A tryptophan on a β-strand of the divalent-cation tolerance protein CutA offers a broad aromatic face in the site approached by this antibody Fv. Charged side chains lie nearby, along with a loop whose backbone is available for hydrogen bonding. All structures and binding effects described here were predicted by a model, and experiments might show otherwise.

Target sequence: MKNQKYVAVFITAPNGKEAKRIAENLVDRKLAACVNIVPRIESIYRWKGKIERSGELLLIAKTRSALTLRLIAGVKKLHSYTVPEIIMLPIVNGNKDYLDWIKESTSPIS

Starting Fv: VH: QVQLQESGPGLVKPSETLSLTCSISGVFQLLLLFSWIRQSPGKGLEWIGYIKRDGITSYNPSLKSRLTISVDTSKNQFSLKITSVTAADTAVYYCASTIGPKQPILEYWGQGTPVTVSS VL: EIVLTQSPATLSVSPGGRASLSCRASQSIGDFLSWYQQKPGQAPRLVIYGASKRETDISPRFSGSRSGTDFNLTISRMQSGDFAVYFCQQSYSLSLTFGQGTKLEIK

The predicted pose of the binder on its target:
């Protein structure tokens, strides 16, 4: 199976201030074309033998697959978590004009 | 199951470099963040800095120009260096670590090692 | 810099009594506050994280709460091992800070 040219990147953040700082930094540095901020999610997970819950925000960044290592590095420097959640899903198809816009918006000169 | 132990010289001369090592026994591979904290008489606890397992650091701004924190995963150790020390650096130094991926919570602590800066 | 102000500086409580310790943050930090207990000659020990969650093996006599930027640690039915210095610590920012401590002593 071929690697896709574009990815959606899921990032969780602990609060709105940090989520906005990460999102703005990624767009400003052209590491993402767009970042959606979902203002409230509940995360449920096992920790030290117990089920824990915490409120978080979800960022969905759209970018080129070629930028993923730089995106990960940039998010880690701004993220307050010890190990930030940063995972990628391939965009297998989409509106061509939108996908072209992702490429244009993440190019060094435009 | 995780034990941290500070080691290093207890006496350091002014203007020299304070150098400490934290040795970790137990399940080192579960630890994600490595921290240094100090406690001087009458000042309570002061966070010095941390290093994440991937090498990303955060340093106390008041100390950052003199600090280096590093981790050696092959030796199950992490270290602190503070250059150009003065009497103000006299304190008990603690190493601490974190196993959780979220908040940098100081879950495991060493016993502490006193360091005196004196001629 | 996020400043944590603890009050009172010293609190005297009789054995079997109830203690309430306060920590106030200089800005909103959500639930990213922890409480540590330090007995004489010992390293600090984590007792509460996430404002209200007890660490492993911490007695349910300890509880933490938050109202806005005000955080409280409550210890009920005080035992001899509970008399110590307590510190709050925030993990909201990349630069961690501690409060100055509250000494909890026998009345």
């Amino acid at each position: 199976m071929k690697n896709q040219k574009y990815v959606a990147v899921f990032i969780t953040a602990p609060n709105g201030k940090e989520a906005k700082r990460i999102a703005e930094n990624l767009v400003d540095r052209k590491l993402a074309a767009c970042v959606n901020i979902v203002p409230r999610i509940e995360s449920i997970y096992r920790w030290k033998g117990k089920i824990e819950r915490s409120g978080e925000l979800l960022l969905i960044a759209k970018t080129r697959s070629a930028l993923t290592l730089r995106l990960i590095a940039g998010v880690k420097k701004l993220h307050s978590y010890t190990v930030p959640e940063i995972i990628m899903l391939p965009i297998v198809n989409g509106n061509k004009d939108y996908l072209d816009w992702i490429k244009e918006s993440t190019s060094p000169i435009s | 199951q995780v034990q941290l132990q500070e080691s290093g010289p207890g006496l350091v001369k002014p203007s020299e470099t304070l150098s400490l090592t934290c040795s970790i026994s137990g399940v080192f591979q579960l630890l994600l963040l490595f921290s240094w904290i100090r406690q001087s008489p009458g000042k309570g606890l002061e966070w010095i800095g941390y290093i994440k397992r991937d090498g990303i650091t955060s340093y106390n701004p008041s100390l950052k120009s003199r600090l280096t924190i590093s981790v050696d995963t092959s030796k199950n150790q992490f270290s602190l260096k503070i250059t150009s020390v003065t009497a103000a650096d006299t304190a008990v130094y603690y190493c601490a670590s974190t196993i959780g991926p979220k908040q940098p919570i100081l879950e495991y602590w060493g016993q502490g090692t006193p360091v005196t800066v004196s001629s | 810099e996020i400043v944590l102000t603890q009050s009172p500086a010293t609190l005297s409580v009789s054995p079997g009594g109830r203690a309430s310790l306060s920590c106030r943050a200089s800005q909103s930090i959500g639930d990213f506050l922890s409480w540590y207990q330090q007995k004489p000659g010992q390293a600090p020990r984590l007792v509460i994280y996430g404002a209200s969650k007890r660490e492993t093996d911490i007695s349910p006599r300890f509880s933490g709460s938050r109202s806005g930027t005000d955080f409280n640690l409550t210890i009920s039915r005080m035992q001899s091992g509970d008399f110590a210095v307590y510190f709050c610590q925030q993990s909201y920012s990349l630069s961690l800070t501690f409060g100055q401590g509250t000494k909890l002593e026998i009345k």

Numbering is sequential along each chain. Antibody residues are marked VH or VL, and unmarked residues belong to CutA.

In the starting design, the first baseline, CDR-H3 lay against W47 and hydrogen-bonded to the backbone of T82 and V83. CDR-H2 reached K76, H79 and Y81, while CDR-L2 formed salt bridges with K48 and E52.

The first mutant, VH L32V and K52G with VL R54K, was a far poorer predicted binder and had no reliable pose. VH L32 in CDR-H1 had rested on T82 and V83, whereas VL R54 only grazed K50. VH K52 in CDR-H2 had hydrogen-bonded to the backbone of H79 and Y81, which a glycine has no side chain to reach.

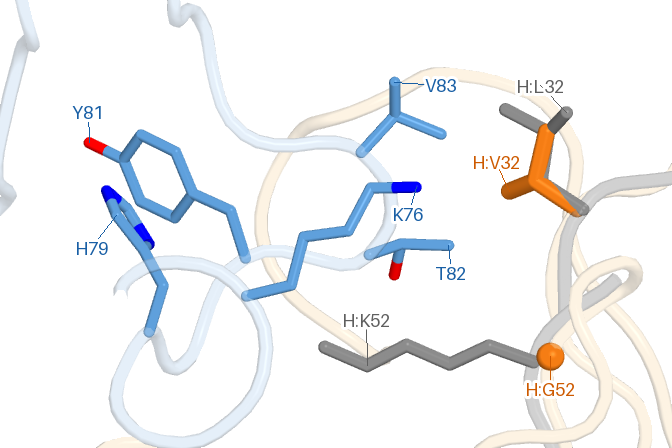
VH K52G and L32V laid onto the baseline pose near K76, H79, Y81, T82 and V83, with old side chains gray, new ones orange and target residues blue. Only one of the repeated predictions is pictured each time, with dashes for its possible hydrogen bonds; the discussion ignores those that don't recur across predictions.

VH K52N with G100V was predicted to impair binding severely, again leaving the pose uncertain. Asparagine may be too short to replace the lysine's hydrogen bonds, and valine may crowd a CDR-H3 position that skimmed W47 and T82.

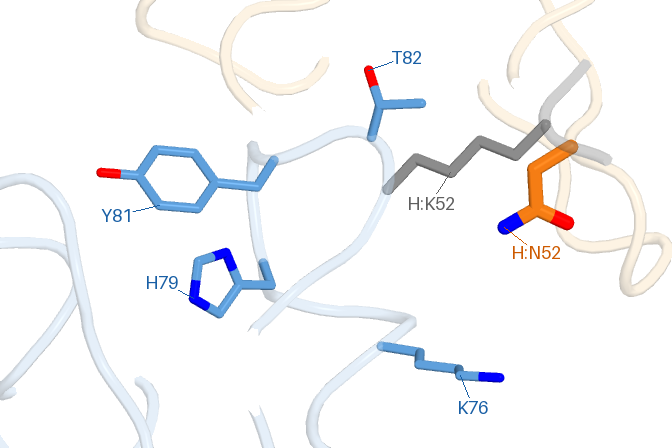
VH K52N near K76, H79, Y81 and T82.

Combining VH G100D, K102M and Q103E in CDR-H3 gave a much poorer predicted binder that could not be placed with confidence. VH G100 and Q103 had been marginal, but VH K102 lay along Y45 and Y81, hydrogen-bonded to S54 and paired with E56. Methionine keeps a long hydrophobic chain without the charge, and the added acids may also have hurt.

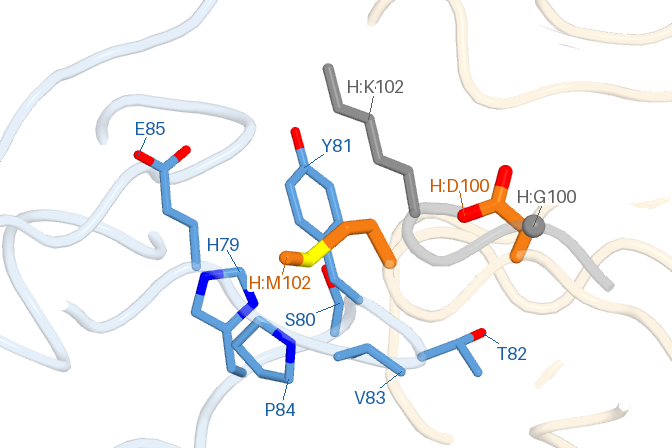
VH K102M and G100D laid onto the baseline pose beside the stretch from H79 to E85.

VH L32Y alone was predicted to impair binding. Tyrosine kept the leucine's contact with V83 but not T82, and VH K102 lost its hydrogen bond to S54. A new VH G100 backbone bond to T82 and packing of VL Y49 on W47 apparently did not compensate.

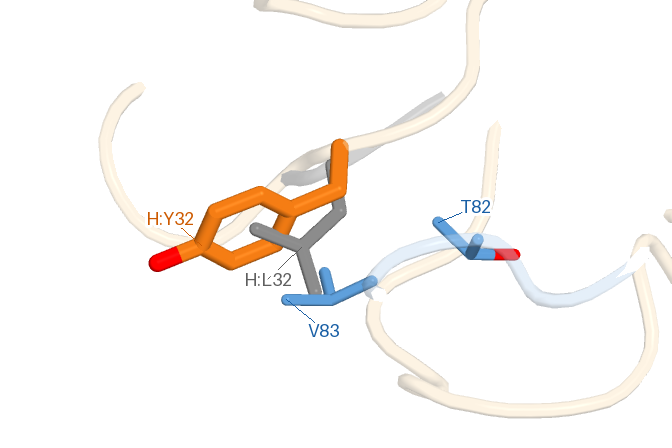
VH L32Y beside T82 and V83.

Predicted binding held steady with VH L33Q and P101L plus VL R54K. Glutamine at VH 33 loosened the contact with T82, and the VL lysine made no lasting contact. Leucine at VH 101 gave up W47 but still touched V83 and kept the backbone bonds to T82 and V83, so these did not require proline.

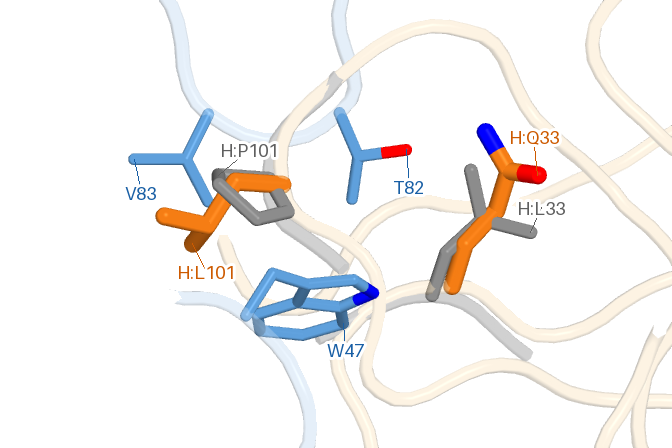
VH P101L and L33Q near W47, T82 and V83.

VH K52W with P101S made a far poorer predicted binder, with no dependable pose. A rigid indole is an unlikely substitute for a slender lysine reaching the H79 and Y81 backbone. Serine also removed nonpolar surface that had faced W47 and V83, so either could have been responsible.

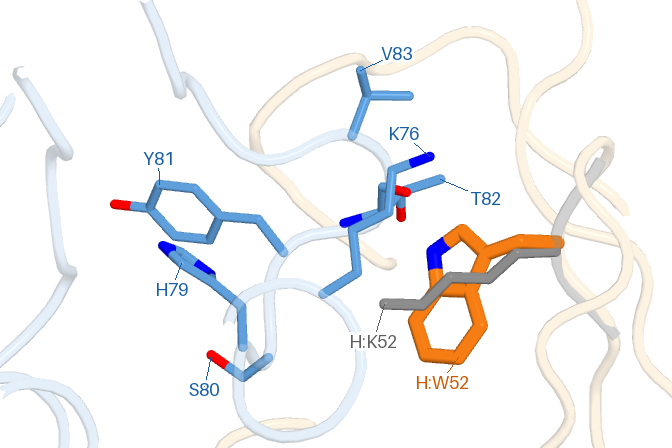
VH K52W laid onto the baseline pose near K76 and residues H79 to V83.

VH L32K left predicted binding about the same. Lysine touched T82 and V83 as leucine had, presumably through its aliphatic stem, and VL Y49 gained contact with W47.

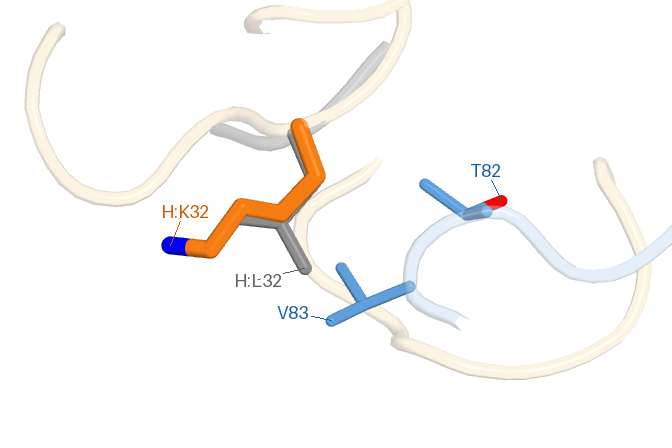
VH L32K beside T82 and V83.

The VH L32Y and P101Q mutant was neither a better nor a poorer predicted binder. Tyrosine again touched V83 without T82, while glutamine left W47 and preserved the V83 contact and backbone pairing. Since the tyrosine alone had been unfavorable, the glutamine appeared to offset it, for reasons the contacts did not reveal.

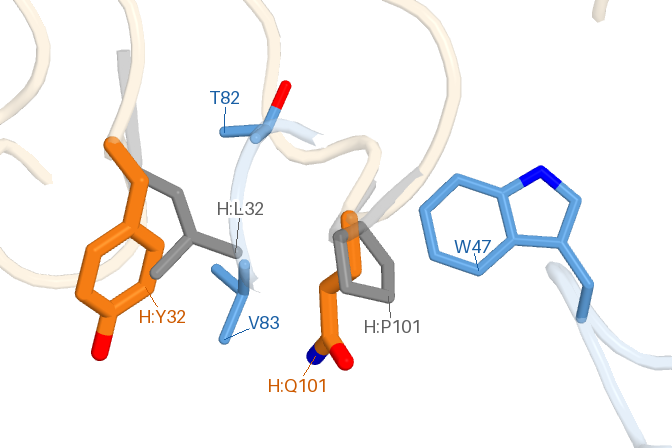
VH P101Q and L32Y near W47, T82 and V83.

Together, VH L32V, VH K102V and VL K53R were predicted to impair binding sharply, and no convincing pose emerged. Valine at VH 102 has neither the reach nor the charge to engage E56. Shortening VH L32 beside T82 and V83, or altering VL K53, which had bonded to E52 and the R53 backbone, could have added to the loss.

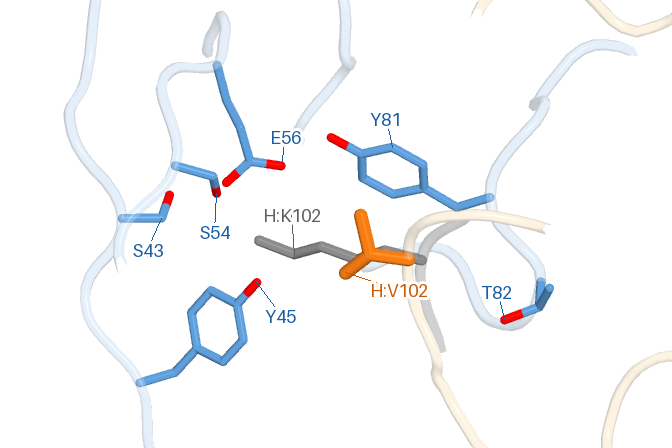
VH K102V among S43, Y45, S54, E56, Y81 and T82.

A much poorer predicted binder also came from VH L32S, D54E and I56F, whose placement was unresolved. In CDR-H2, VH D54 had formed a salt bridge with K76 while VH I56 lay against it. Larger side chains may have spoiled that fit, although serine at VH 32 simultaneously removed hydrophobic cover from T82 and V83.

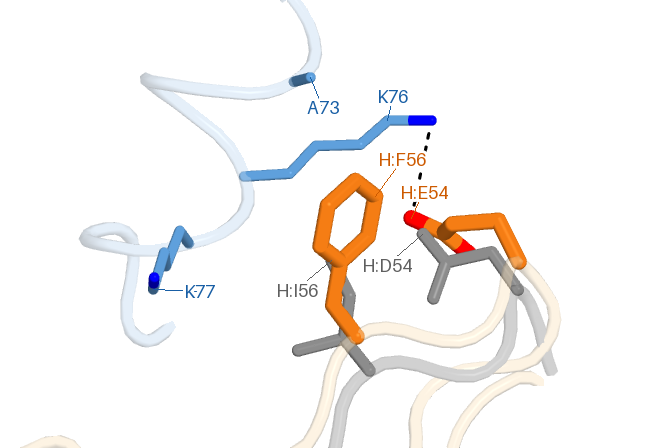
VH I56F and D54E near A73, K76 and K77.

VH L33F was predicted to impair binding and yielded no trustworthy pose. Leucine had rested against T82. Because glutamine was tolerated here in an earlier combination, the ring's bulk or shape was a plausible cause.

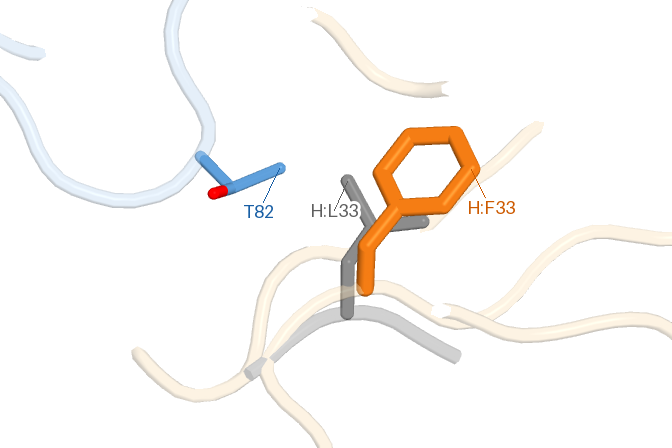
VH L33F beside T82.

The mutant carrying VH P101A and P104Y with VL T56R was a far poorer predicted binder, its pose in doubt. Alanine offered less surface to W47 and V83, tyrosine added bulk where proline had brushed S80 and T82, and arginine put positive charge near K48. Replacing both prolines may also have loosened CDR-H3.

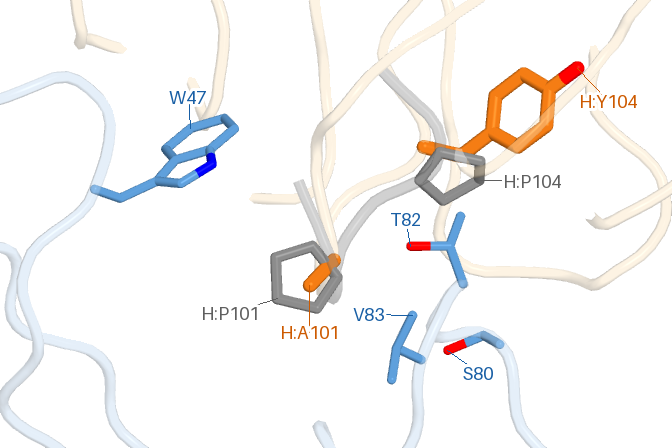
VH P101A and P104Y near W47, S80, T82 and V83.

VL T56Q made little difference to predicted binding. The CDR-L2 threonine had only grazed K48 and glutamine found no steady partner, as suits a peripheral position.

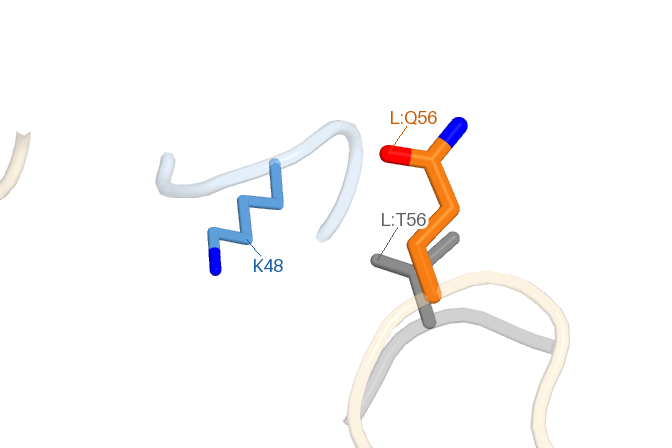
VL T56Q near K48.

VH L32Y paired with I99S was predicted to improve binding, and became the baseline. Isoleucine had lain against W47, whereas serine hydrogen-bonded to it. VH I105 and E107 now packed against that tryptophan, and VH E107 against K48 as well. Tyrosine still touched V83 without T82, and the VH K102 bond to S54 was lost. As VH L32Y alone had been unfavorable, the gain pointed to the serine, whose small size may have let its neighbors close around W47.

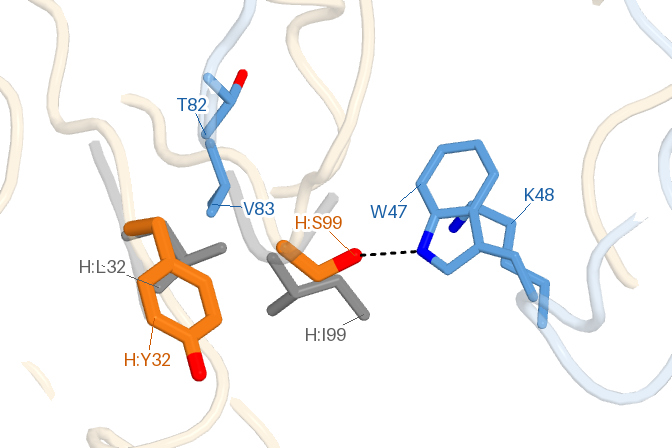
VH L32Y and I99S near W47, K48, T82 and V83.

Adding VL S93G produced a better predicted binder and was carried forward. The CDR-L3 serine had no steady contact and glycine merely brushed S80, so the contacts explained little. Extra backbone freedom was one possibility.

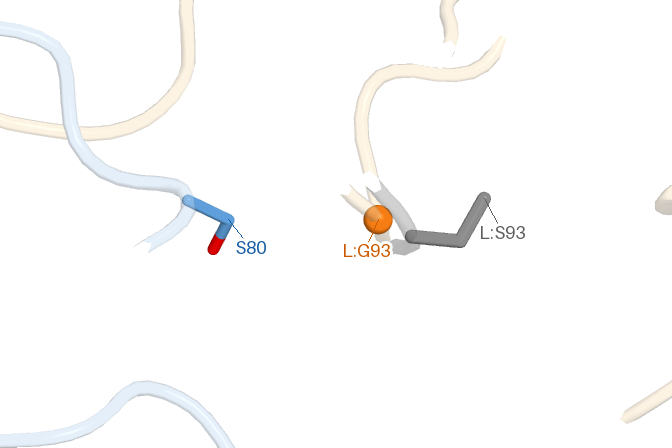
VL S93G near S80.

VH G100S and P101V with VL D31N were predicted to improve binding further, giving a new baseline. Serine at VH 100 packed against W47 and made a backbone hydrogen bond to T82. Valine traded the proline's W47 contact for packing on V83, kept the backbone pairing and gained a bond to T82, while VH K102 lost one there. VL 31 in CDR-L1 had no steady contact before or after. The gain could not be assigned to one substitution.

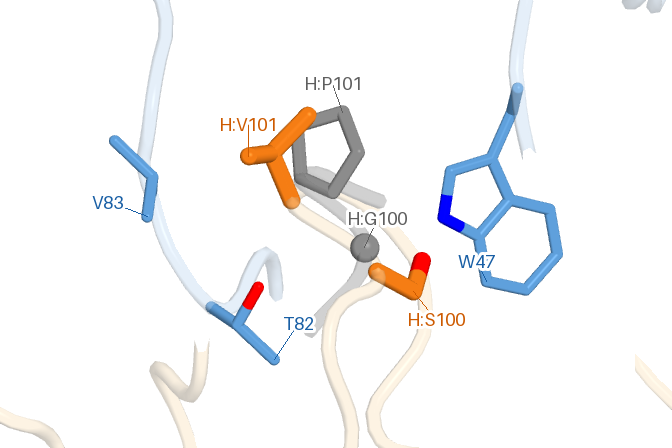
VH P101V and G100S near W47, T82 and V83.

Reverting CDR-H3 with VH S99I, S100G and V101P gave a far poorer predicted binder. Proline regained W47 but lost the packing on V83. The hydrogen bond from VH 99 to W47 disappeared, as did packing on that ring by VH 100 and E107. This supported the value of the three replaced residues as a set.

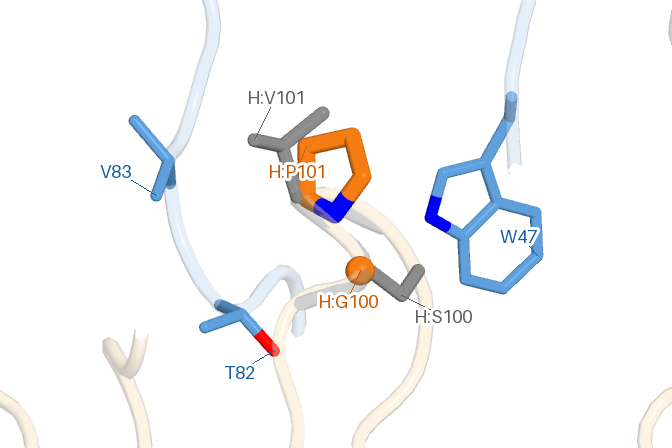
VH V101P and S100G near W47, T82 and V83.

VH V101P with VL G93T was predicted to impair binding. Proline touched W47 and V83 but lost the backbone-to-backbone bond with T82, and threonine in CDR-L3 lost the slight contact with S80. New contacts from VH D54 to K76 and from the VH S99 backbone to W47 did not make up the difference. Either substitution could have been at fault, and the baseline stood.

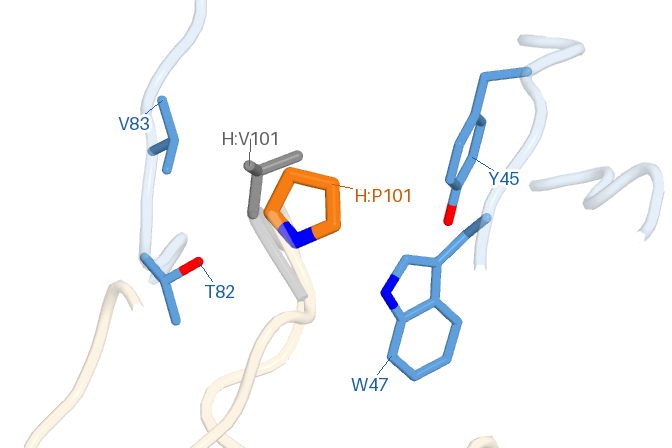
VH V101P near Y45, W47, T82 and V83.

The best design carried VH L32Y, I99S, G100S and P101V with VL D31N and S93G. It was a far better predicted binder than the start, with a moderately confident interface.

Final Fv: VH: QVQLQESGPGLVKPSETLSLTCSISGVFQLLYLFSWIRQSPGKGLEWIGYIKRDGITSYNPSLKSRLTISVDTSKNQFSLKITSVTAADTAVYYCASTSSVKQPILEYWGQGTPVTVSS VL: EIVLTQSPATLSVSPGGRASLSCRASQSIGNFLSWYQQKPGQAPRLVIYGASKRETDISPRFSGSRSGTDFNLTISRMQSGDFAVYFCQQSYGLSLTFGQGTKLEIK

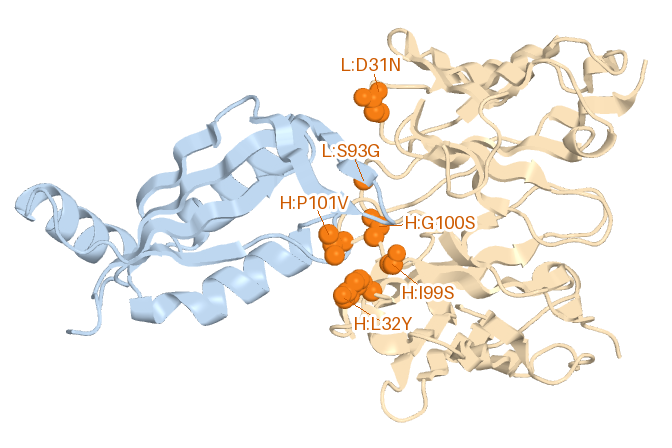
The final complex, with CutA pale blue, the Fv pale orange and side chains that differ from the start as orange spheres.

The predictions favor a CDR-H3 that fits closely around W47 and pairs with the T82 and V83 backbone. The preferred combination has small polar serines at VH 99 and 100 and valine against V83 at VH 101, with glycine at VL 93 near S80. Leucine at VH 33 suits T82, while VH 32 can cover V83 with several kinds of side chain, tyrosine working only alongside CDR-H3 changes.

The predictions also favor keeping the charged framework of contacts: lysine at VH 52 for the H79 and Y81 backbone, lysine at VH 102 for Y45, Y81 and E56, VH D54 for K76, VH E107 and VL E55 for K48, and VL K53 for E52. They argue against phenylalanine at VH 33 and against replacing either VH lysine, although those lysines were only ever changed together with other residues.